# Antibody mutations at the surface of a DUF3795 domain-containing protein

The antibody Fv covered a patch of short helices and connecting loops on its target, a DUF3795 domain-containing protein. This surface mixed acidic and basic side chains with aromatic and aliphatic ones. Nothing was measured in a lab: every structure and outcome was a computed prediction.

Target: MSLAFTEELIAPCEMNCGICSSYLAYSKNILKKRGAILHCAGCIPRDKRCAYIRKICINLRNDRIRFCYECYDFPCDRLRELDKRYRKNYGMSMVENLEFIRDNGIGKFLVKQEERYKCLKCGGVVCVHNGKCYDCERIESWKG

Starting binder: VH: QVQLQESGPGLVKPSQTLSLTCSFSGFSLSTRGVGLGWIRQPSGKGLEWLAYIYYNDSTDYNPSLKSRLTISKDTSKNQVSLKITSVTAADTAVYFCARDYSGVFDYWGQGTLVTVSS VL: DIQMTQSTSSLSASVGDRVTITCRASQRISKNLAWYQQKPGKAVKLLIYYADRLQSGVPSRFSGSGSGTDYTLTISSLQQEDFATYFCQQHYDTPFTFGQGTKLEIK

A model of the two together, with the target as the first chain:
Amino acid sequence: MSLAFTEELIAPCEMNCGICSSYLAYSKNILKKRGAILHCAGCIPRDKRCAYIRKICINLRNDRIRFCYECYDFPCDRLRELDKRYRKNYGMSMVENLEFIRDNGIGKFLVKQEERYKCLKCGGVVCVHNGKCYDCERIESWKG
Amino acid sequence: QVQLQESGPGLVKPSQTLSLTCSFSGFSLSTRGVGLGWIRQPSGKGLEWLAYIYYNDSTDYNPSLKSRLTISKDTSKNQVSLKITSVTAADTAVYFCARDYSGVFDYWGQGTLVTVSS
Amino acid sequence: DIQMTQSTSSLSASVGDRVTITCRASQRISKNLAWYQQKPGKAVKLLIYYADRLQSGVPSRFSGSGSGTDYTLTISSLQQEDFATYFCQQHYDTPFTFGQGTKLEIK
């Protein structure tokens, strides 16, 4: 059985690594290319290397919480900064997605993510960073 | 309504182990993101954080007392316990428990005085 | 360990006064700062968290501000029930640490 996305792919800030260019390059075995195509095994397996949120948030570093919506300060200034950038650049809101997970559970969220990022031509996975399907399109760089 | 109440021995002799219990209502330690902390205040002095335990059993201790502290919880009884071994007069204080939510202590008990004296 | 300093140990004021209490951290704490009110015989009460967020049920005359290492609690118009000791606390990293307190007394 093959699932498009698993709970372990969802970072505490809600970034779905399964739609990330570096994770897709890793998981689809796209040949590494310095400066253009990098591999990442995901935020949870790389726990100590997720720099944007986990390194600076003591609640996450000490495993007091799993997702940012569990925090008293939710949404905090750092998360709002990340959310603003993703809304602008990629049409995606971490804050809204975290609220969805809080209100509906991770299982329903994973189903919704699979539907949203499904390639209309082949049913493969569309990357959030470049809009390309990593199953049916040629990938020359992380930007596309 | 969130309520917390500390209980302890009142008087403890030097070198003995101090045992404290926090009984609480109006919330559960099974709720994600929720923890409970212990803070103490010697007479006429400031507040000193001692330890926390979170819903997922994540714990931490003040390094100045870490070798002497043990925190534990019983979620089904809505209780958290703190033990301090090898007490001295320096451990005389009012002891508070408080709900710990991301390091913010939003509800406190009224405190219980513990005196360490021969 | 992050040291929290309240340089004023006691402060005298009258009902109606605007009162400001300061707190300094020994390092930057990214607004992870809380303010508490303590009265004899009563449970400690949270007023402000994350430097400037007012806790539910706390009167709007209380406010917090600051960033980096320097933080303030302001009471815009002091009421009789506000005479108490006020503590700051950083919630940035363990050990969580408190200022030594500022006692607000009636003049």

Numbering is sequential along each chain. Binder residues are marked VH or VL.

At the start, VH CDR2 lay against target R64, while VH R32 and VH Y55 reached target E70. VH CDR3, VL Y49 and VL Q55 surrounded target Y72, and other VL residues met target I58, D73 and D77.

## Design 1: VL T94Y

VL T94, in CDR3, only grazed target R64. With tyrosine there, binding was predicted to be poorer than at the start. The complex could not be modeled reliably, so contacts offered no explanation.

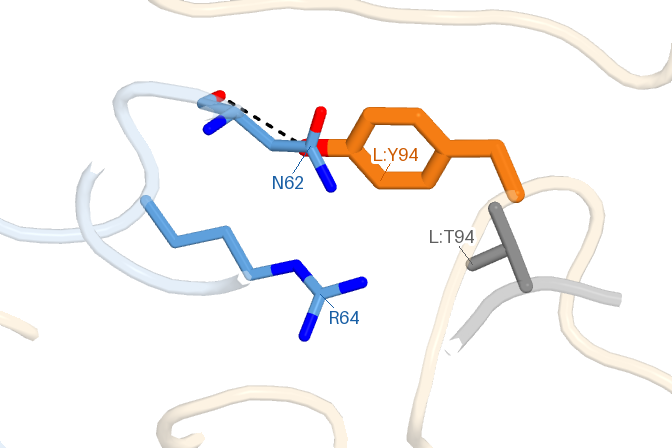
VL T94Y near target N62 and R64, with the old side chain gray, the new one orange and target residues blue. Dashes in these pictures mark polar contacts in a single prediction; the text counts only contacts that most of the models share.

## Design 2: VH D106M

VH D106, in CDR3, hydrogen-bonded to target Y72 and rested against it. Methionine was a predicted step back from the start. No dependable structure emerged, though methionine would be a poor substitute for a polar partner to tyrosine.

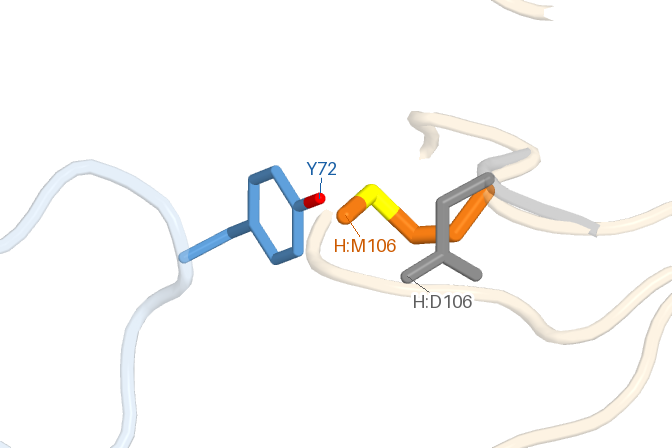
VH D106M, overlaid on the earlier design's pose, beside target Y72.

## Design 3: VH Y52F and VH D106N

VH Y52, in CDR2, lay against target R64 and hydrogen-bonded to it, as VH D106 did with target Y72. For phenylalanine and asparagine together, the computed binding verdict was unfavorable. The binder's placement was uncertain, and the loss could not be assigned to either mutation.

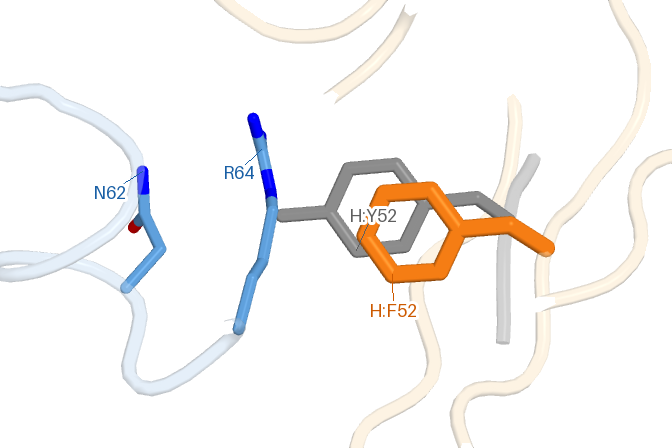
VH Y52F with target N62 and R64.

## Design 4: VH Y54R and VL D93G

VH Y54, in CDR2, touched target R64, and VL D93, in CDR3, touched target I58. With arginine and glycine in their places, the binder was predicted to rank below the start, which remained the best design so far. Repulsion between arginines or a looser loop was plausible, but no trustworthy structure supported either.

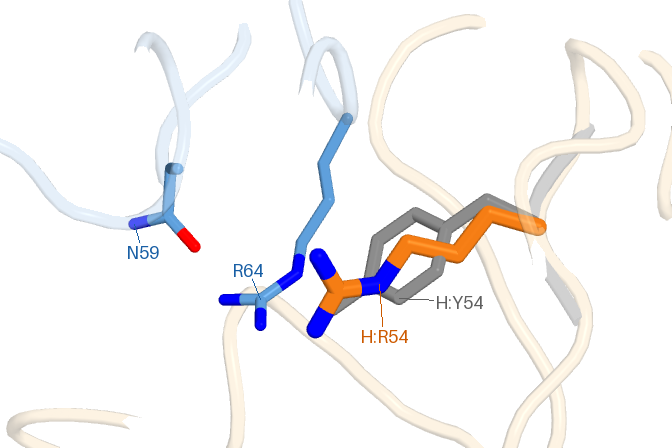
VH Y54R, overlaid on the earlier design's pose, near target N59 and R64.

## Design 5: VH Y101R and VH D106N

In CDR3, VH Y101 and VH D106 both pressed against target Y72, the aspartate also hydrogen-bonding to it. When arginine and asparagine were modeled, the complex was stabilized, and this became the best design so far.

VH R101 still lay against target Y72 and added a hydrogen bond to the backbone of target E70. VH N106 kept the aspartate's contacts without its charge. Both mutations made the loop more positive, which may have suited the acidic residues flanking target Y72, but their contributions were not separated here.

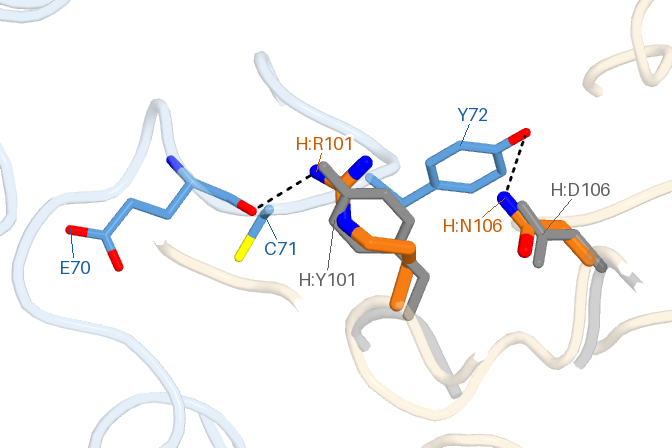
VH Y101R and VH D106N with target E70, C71 and Y72.

## Design 6: VH Y54T

VH Y54 still set its bulky ring against target R64. With threonine there, binding was predicted to be far better, and the mutation was carried forward.

VH T54 kept the contact. In addition, VH S58 closed against target R64, VH D100 formed a salt bridge with that arginine, and VH R32 touched target Y69, although VL R53 lost a hydrogen bond to the backbone of target D73. The smaller side chain probably gave target R64 room to settle among its partners.

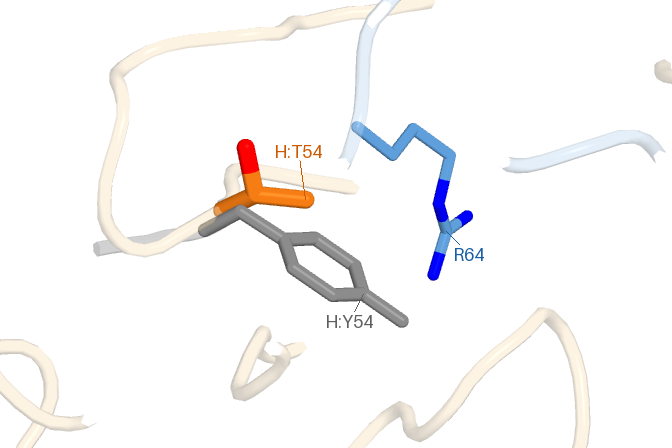
VH Y54T beside target R64.

## Design 7: VH N106D

VH N106 leaned on target Y72 and hydrogen-bonded to it. Restoring aspartate was a predicted regression from the best design so far.

VH D106 hardly reached target Y72. VH S102 and VH V104 also lost contacts with that tyrosine, and VH R101 lost its bond to target E70. This isolated reversal suggested that a neutral amide held the loop in place better than a carboxylate, which is costly to shield from water.

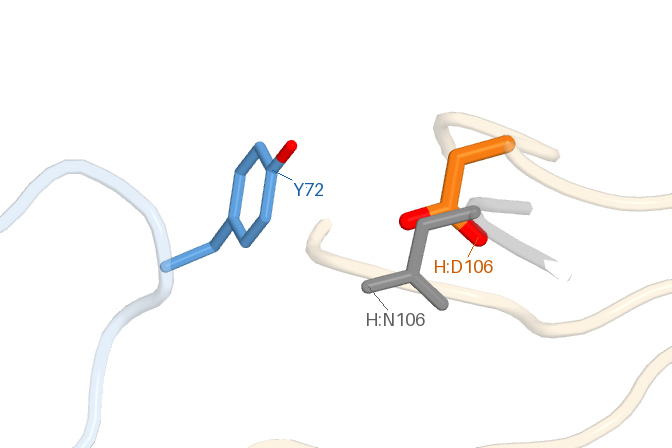
VH N106D beside target Y72.

## Design 8: VH S102A and VH N106D

VH S102, in CDR3, hydrogen-bonded to target N59 and the backbone of target Y72, the tyrosine that VH N106 also held. For alanine and aspartate together, the computed binding verdict was strongly unfavorable.

VH A102 merely brushed the target, and VH D106 made no lasting contact. VH R101 gained a salt bridge to target D73 but lost its bond to target E70. Since the drop exceeded that of VH N106D alone, the serine hydroxyl probably mattered.

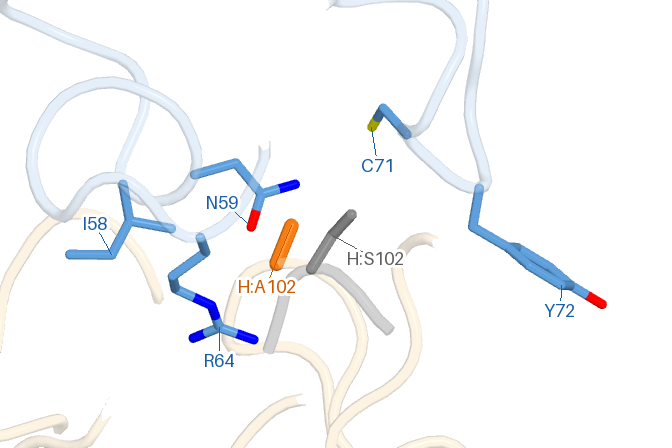
VH S102A among target I58, N59, R64, C71 and Y72.

## Design 9: VH Y55I and VL Y92R

VH Y55, in CDR2, hydrogen-bonded to target E70. VL Y92, in CDR3, covered target I56 and made hydrogen bonds with target K55 and R61. With isoleucine and arginine, the binder was predicted to rank far below the best design so far.

VH I55 had no stable contact. VL R92 kept the hydrogen bonds but left target I56 and put positive charge near target R61. Hydrogen bonds from VH CDR3 also disappeared. Repulsion and lost packing were plausible causes, though neither mutation was tested alone.

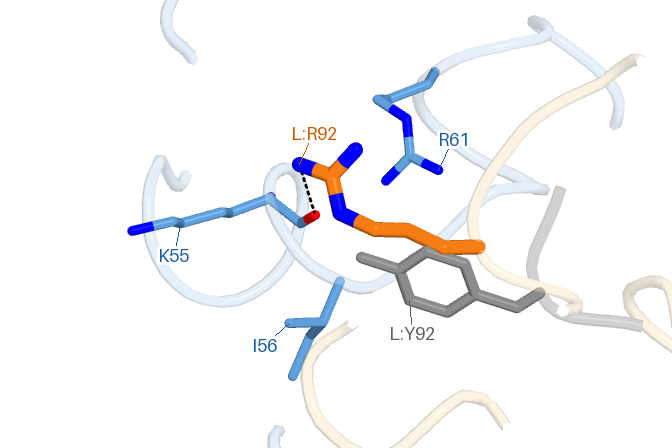
VL Y92R with target K55, I56 and R61.

## Design 10: VH G33D

VH G33, in CDR1, hydrogen-bonded through its backbone to target E70. When aspartate was modeled, the complex was destabilized.

The new side chain sat against target E70, bringing like charges together. VH R32 lost contact with target Y69, and VL R53 lost a salt bridge with target D73. Both charge and bulk may have hurt.

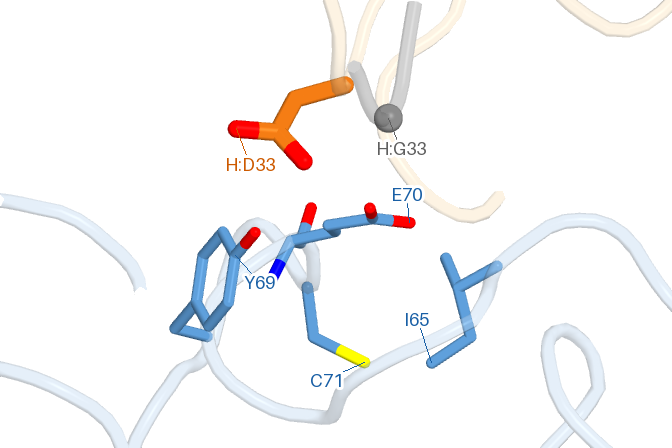
VH G33D near target I65, Y69, E70 and C71.

## Design 11: VL Y50R

VL Y50, in CDR2, rested on target D73. With arginine there, binding was expected to be comparable, and tyrosine was retained.

VL R50 kept the contact and added a salt bridge to target D73. The cost of desolvating the charges perhaps offset their attraction.

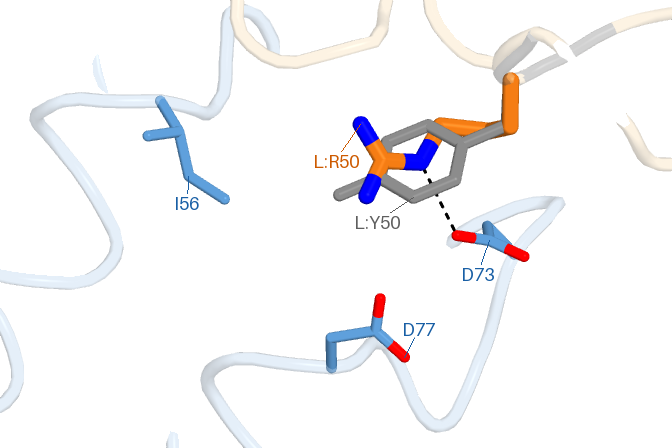
VL Y50R with target I56, D73 and D77.

## Design 12: VH R32K

VH R32, in CDR1, lay along target Y69 and E70, forming a salt bridge with the latter. Lysine brought essentially no predicted change from the best design so far and was not kept.

VH K32 retained the packing without the salt bridge, suggesting that this bridge contributed little.

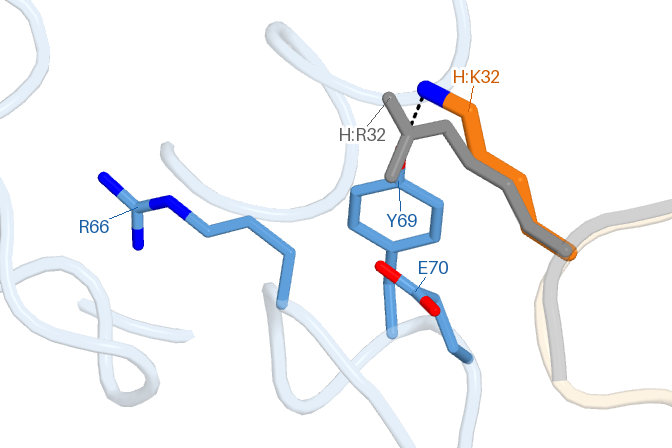
VH R32K with target R66, Y69 and E70.

## Design 13: VL H91Y

VL H91, in CDR3, made only glancing contact with target I58. For tyrosine, the computed binding verdict was favorable, giving a new best design so far.

VL Y91 packed against target D73 and hydrogen-bonded to it, probably thanks to its longer reach. Neighbors adjusted: VH S102 met target C71, and a salt bridge joined VL K31 to target D77, while the one between VL R53 and target D73 was lost.

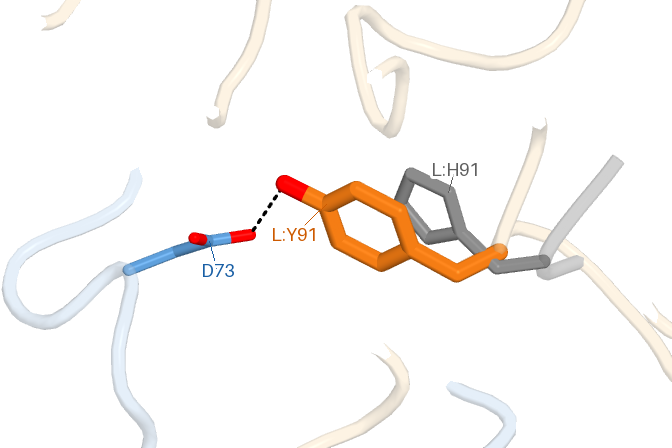
VL H91Y beside target D73.

## Design 14: VH T54Q and VL D93W

VH T54 touched target R64, and VL D93 now formed a salt bridge with target R61. With glutamine and tryptophan, the binder was predicted to rank below the best design so far.

VH Q54 still touched target R64, which gained VL F96 as a neighbor but lost VH S58. VL W93 traded the salt bridge for packing against target I58 and R61. Either that trade or renewed crowding around target R64 could have been responsible.

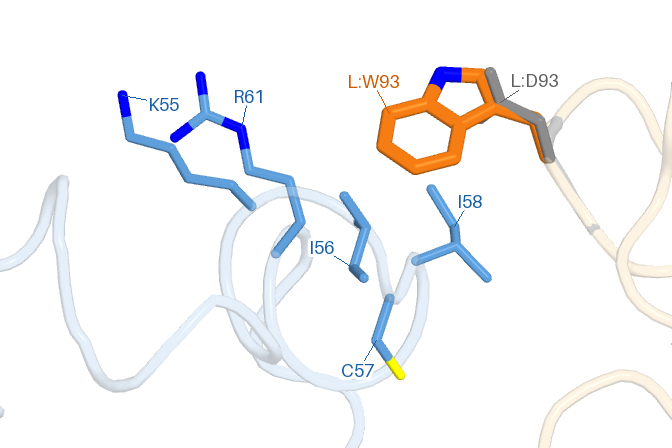
VL D93W with target K55, I56, C57, I58 and R61.

## Design 15: VH G33N

VH G33 now only skimmed target I65 and E70. When asparagine was modeled, the complex was destabilized.

VH N33 packed against both and hydrogen-bonded to the backbone of target E70, but VH R32 lost its packing there and VH R101 its hydrogen bond. Since neutral asparagine and charged aspartate both fared worse than glycine, the shared problem was probably bulk.

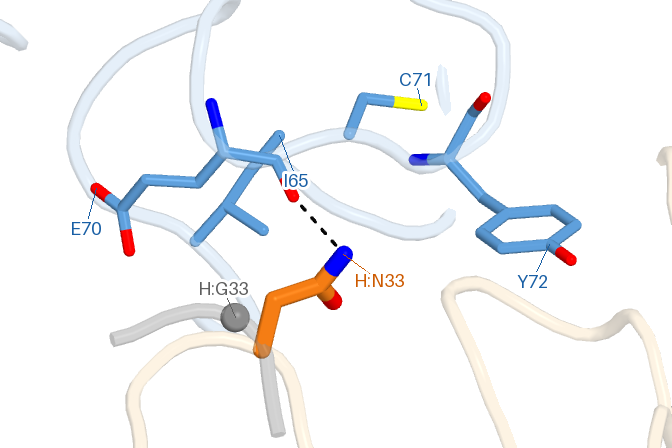
VH G33N near target I65, E70, C71 and Y72.

## Design 16: VH Y55N and VL N32S

VH Y55 hydrogen-bonded to target E70, and VL N32, in CDR1, to target D73. With asparagine and serine in their places, binding was expected to be comparable, and neither was kept.

Neither shorter side chain held a lasting contact, so both bonds appeared dispensable. The missing VH Y55 bond was therefore unlikely to explain Design 9 by itself.

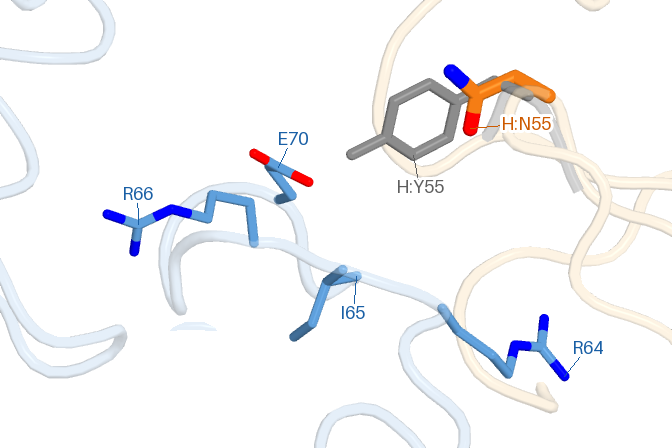
VH Y55N near target R64, I65, R66 and E70.

## The final design

Design 13 was the best overall, with a confidently modeled interface and far better predicted binding than the start. It carried VH Y54T, VH Y101R, VH D106N and VL H91Y.

Final binder: VH: QVQLQESGPGLVKPSQTLSLTCSFSGFSLSTRGVGLGWIRQPSGKGLEWLAYITYNDSTDYNPSLKSRLTISKDTSKNQVSLKITSVTAADTAVYFCARDRSGVFNYWGQGTLVTVSS VL: DIQMTQSTSSLSASVGDRVTITCRASQRISKNLAWYQQKPGKAVKLLIYYADRLQSGVPSRFSGSGSGTDYTLTISSLQQEDFATYFCQQYYDTPFTFGQGTKLEIK

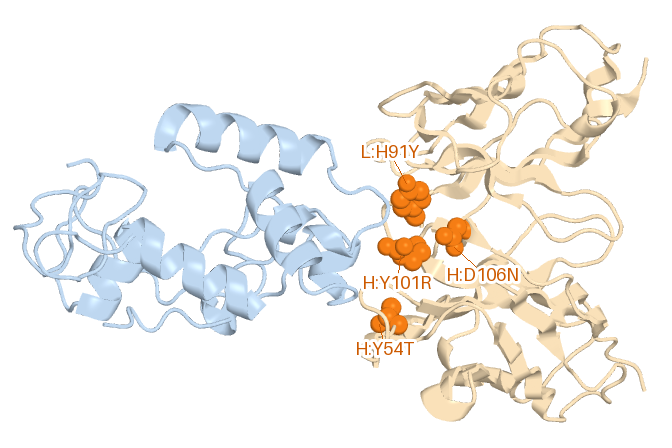
The final complex, with the target pale blue, the binder pale orange and side chains that differ from the start as orange spheres.

## What this target wanted from a binder

The predictions favored enclosing two target loop residues, R64 and Y72. Target R64 was best served by a compact threonine at VH 54, alongside VH Y52, VH S58 and the acidic VH D100. Around target Y72, they favored a neutral amide at VH 106 and probably a hydroxyl at VH 102, with packing from VH V104 and VL Y49. VH R101 fitted there too, though it was never tested alone. Target D73 was well matched by tyrosine at VL 91.

The predictions disfavored added bulk at VH 33, tyrosine at VL 94, and aspartate or methionine at VH 106. Paired mutations suggested, less firmly, keeping an aromatic residue at VL 92 against target I56 and an acid at VL 93 beside target R61. An extra salt bridge or hydrogen bond did not by itself improve predicted binding, especially when the contacts around target E70 and Y72 were disturbed.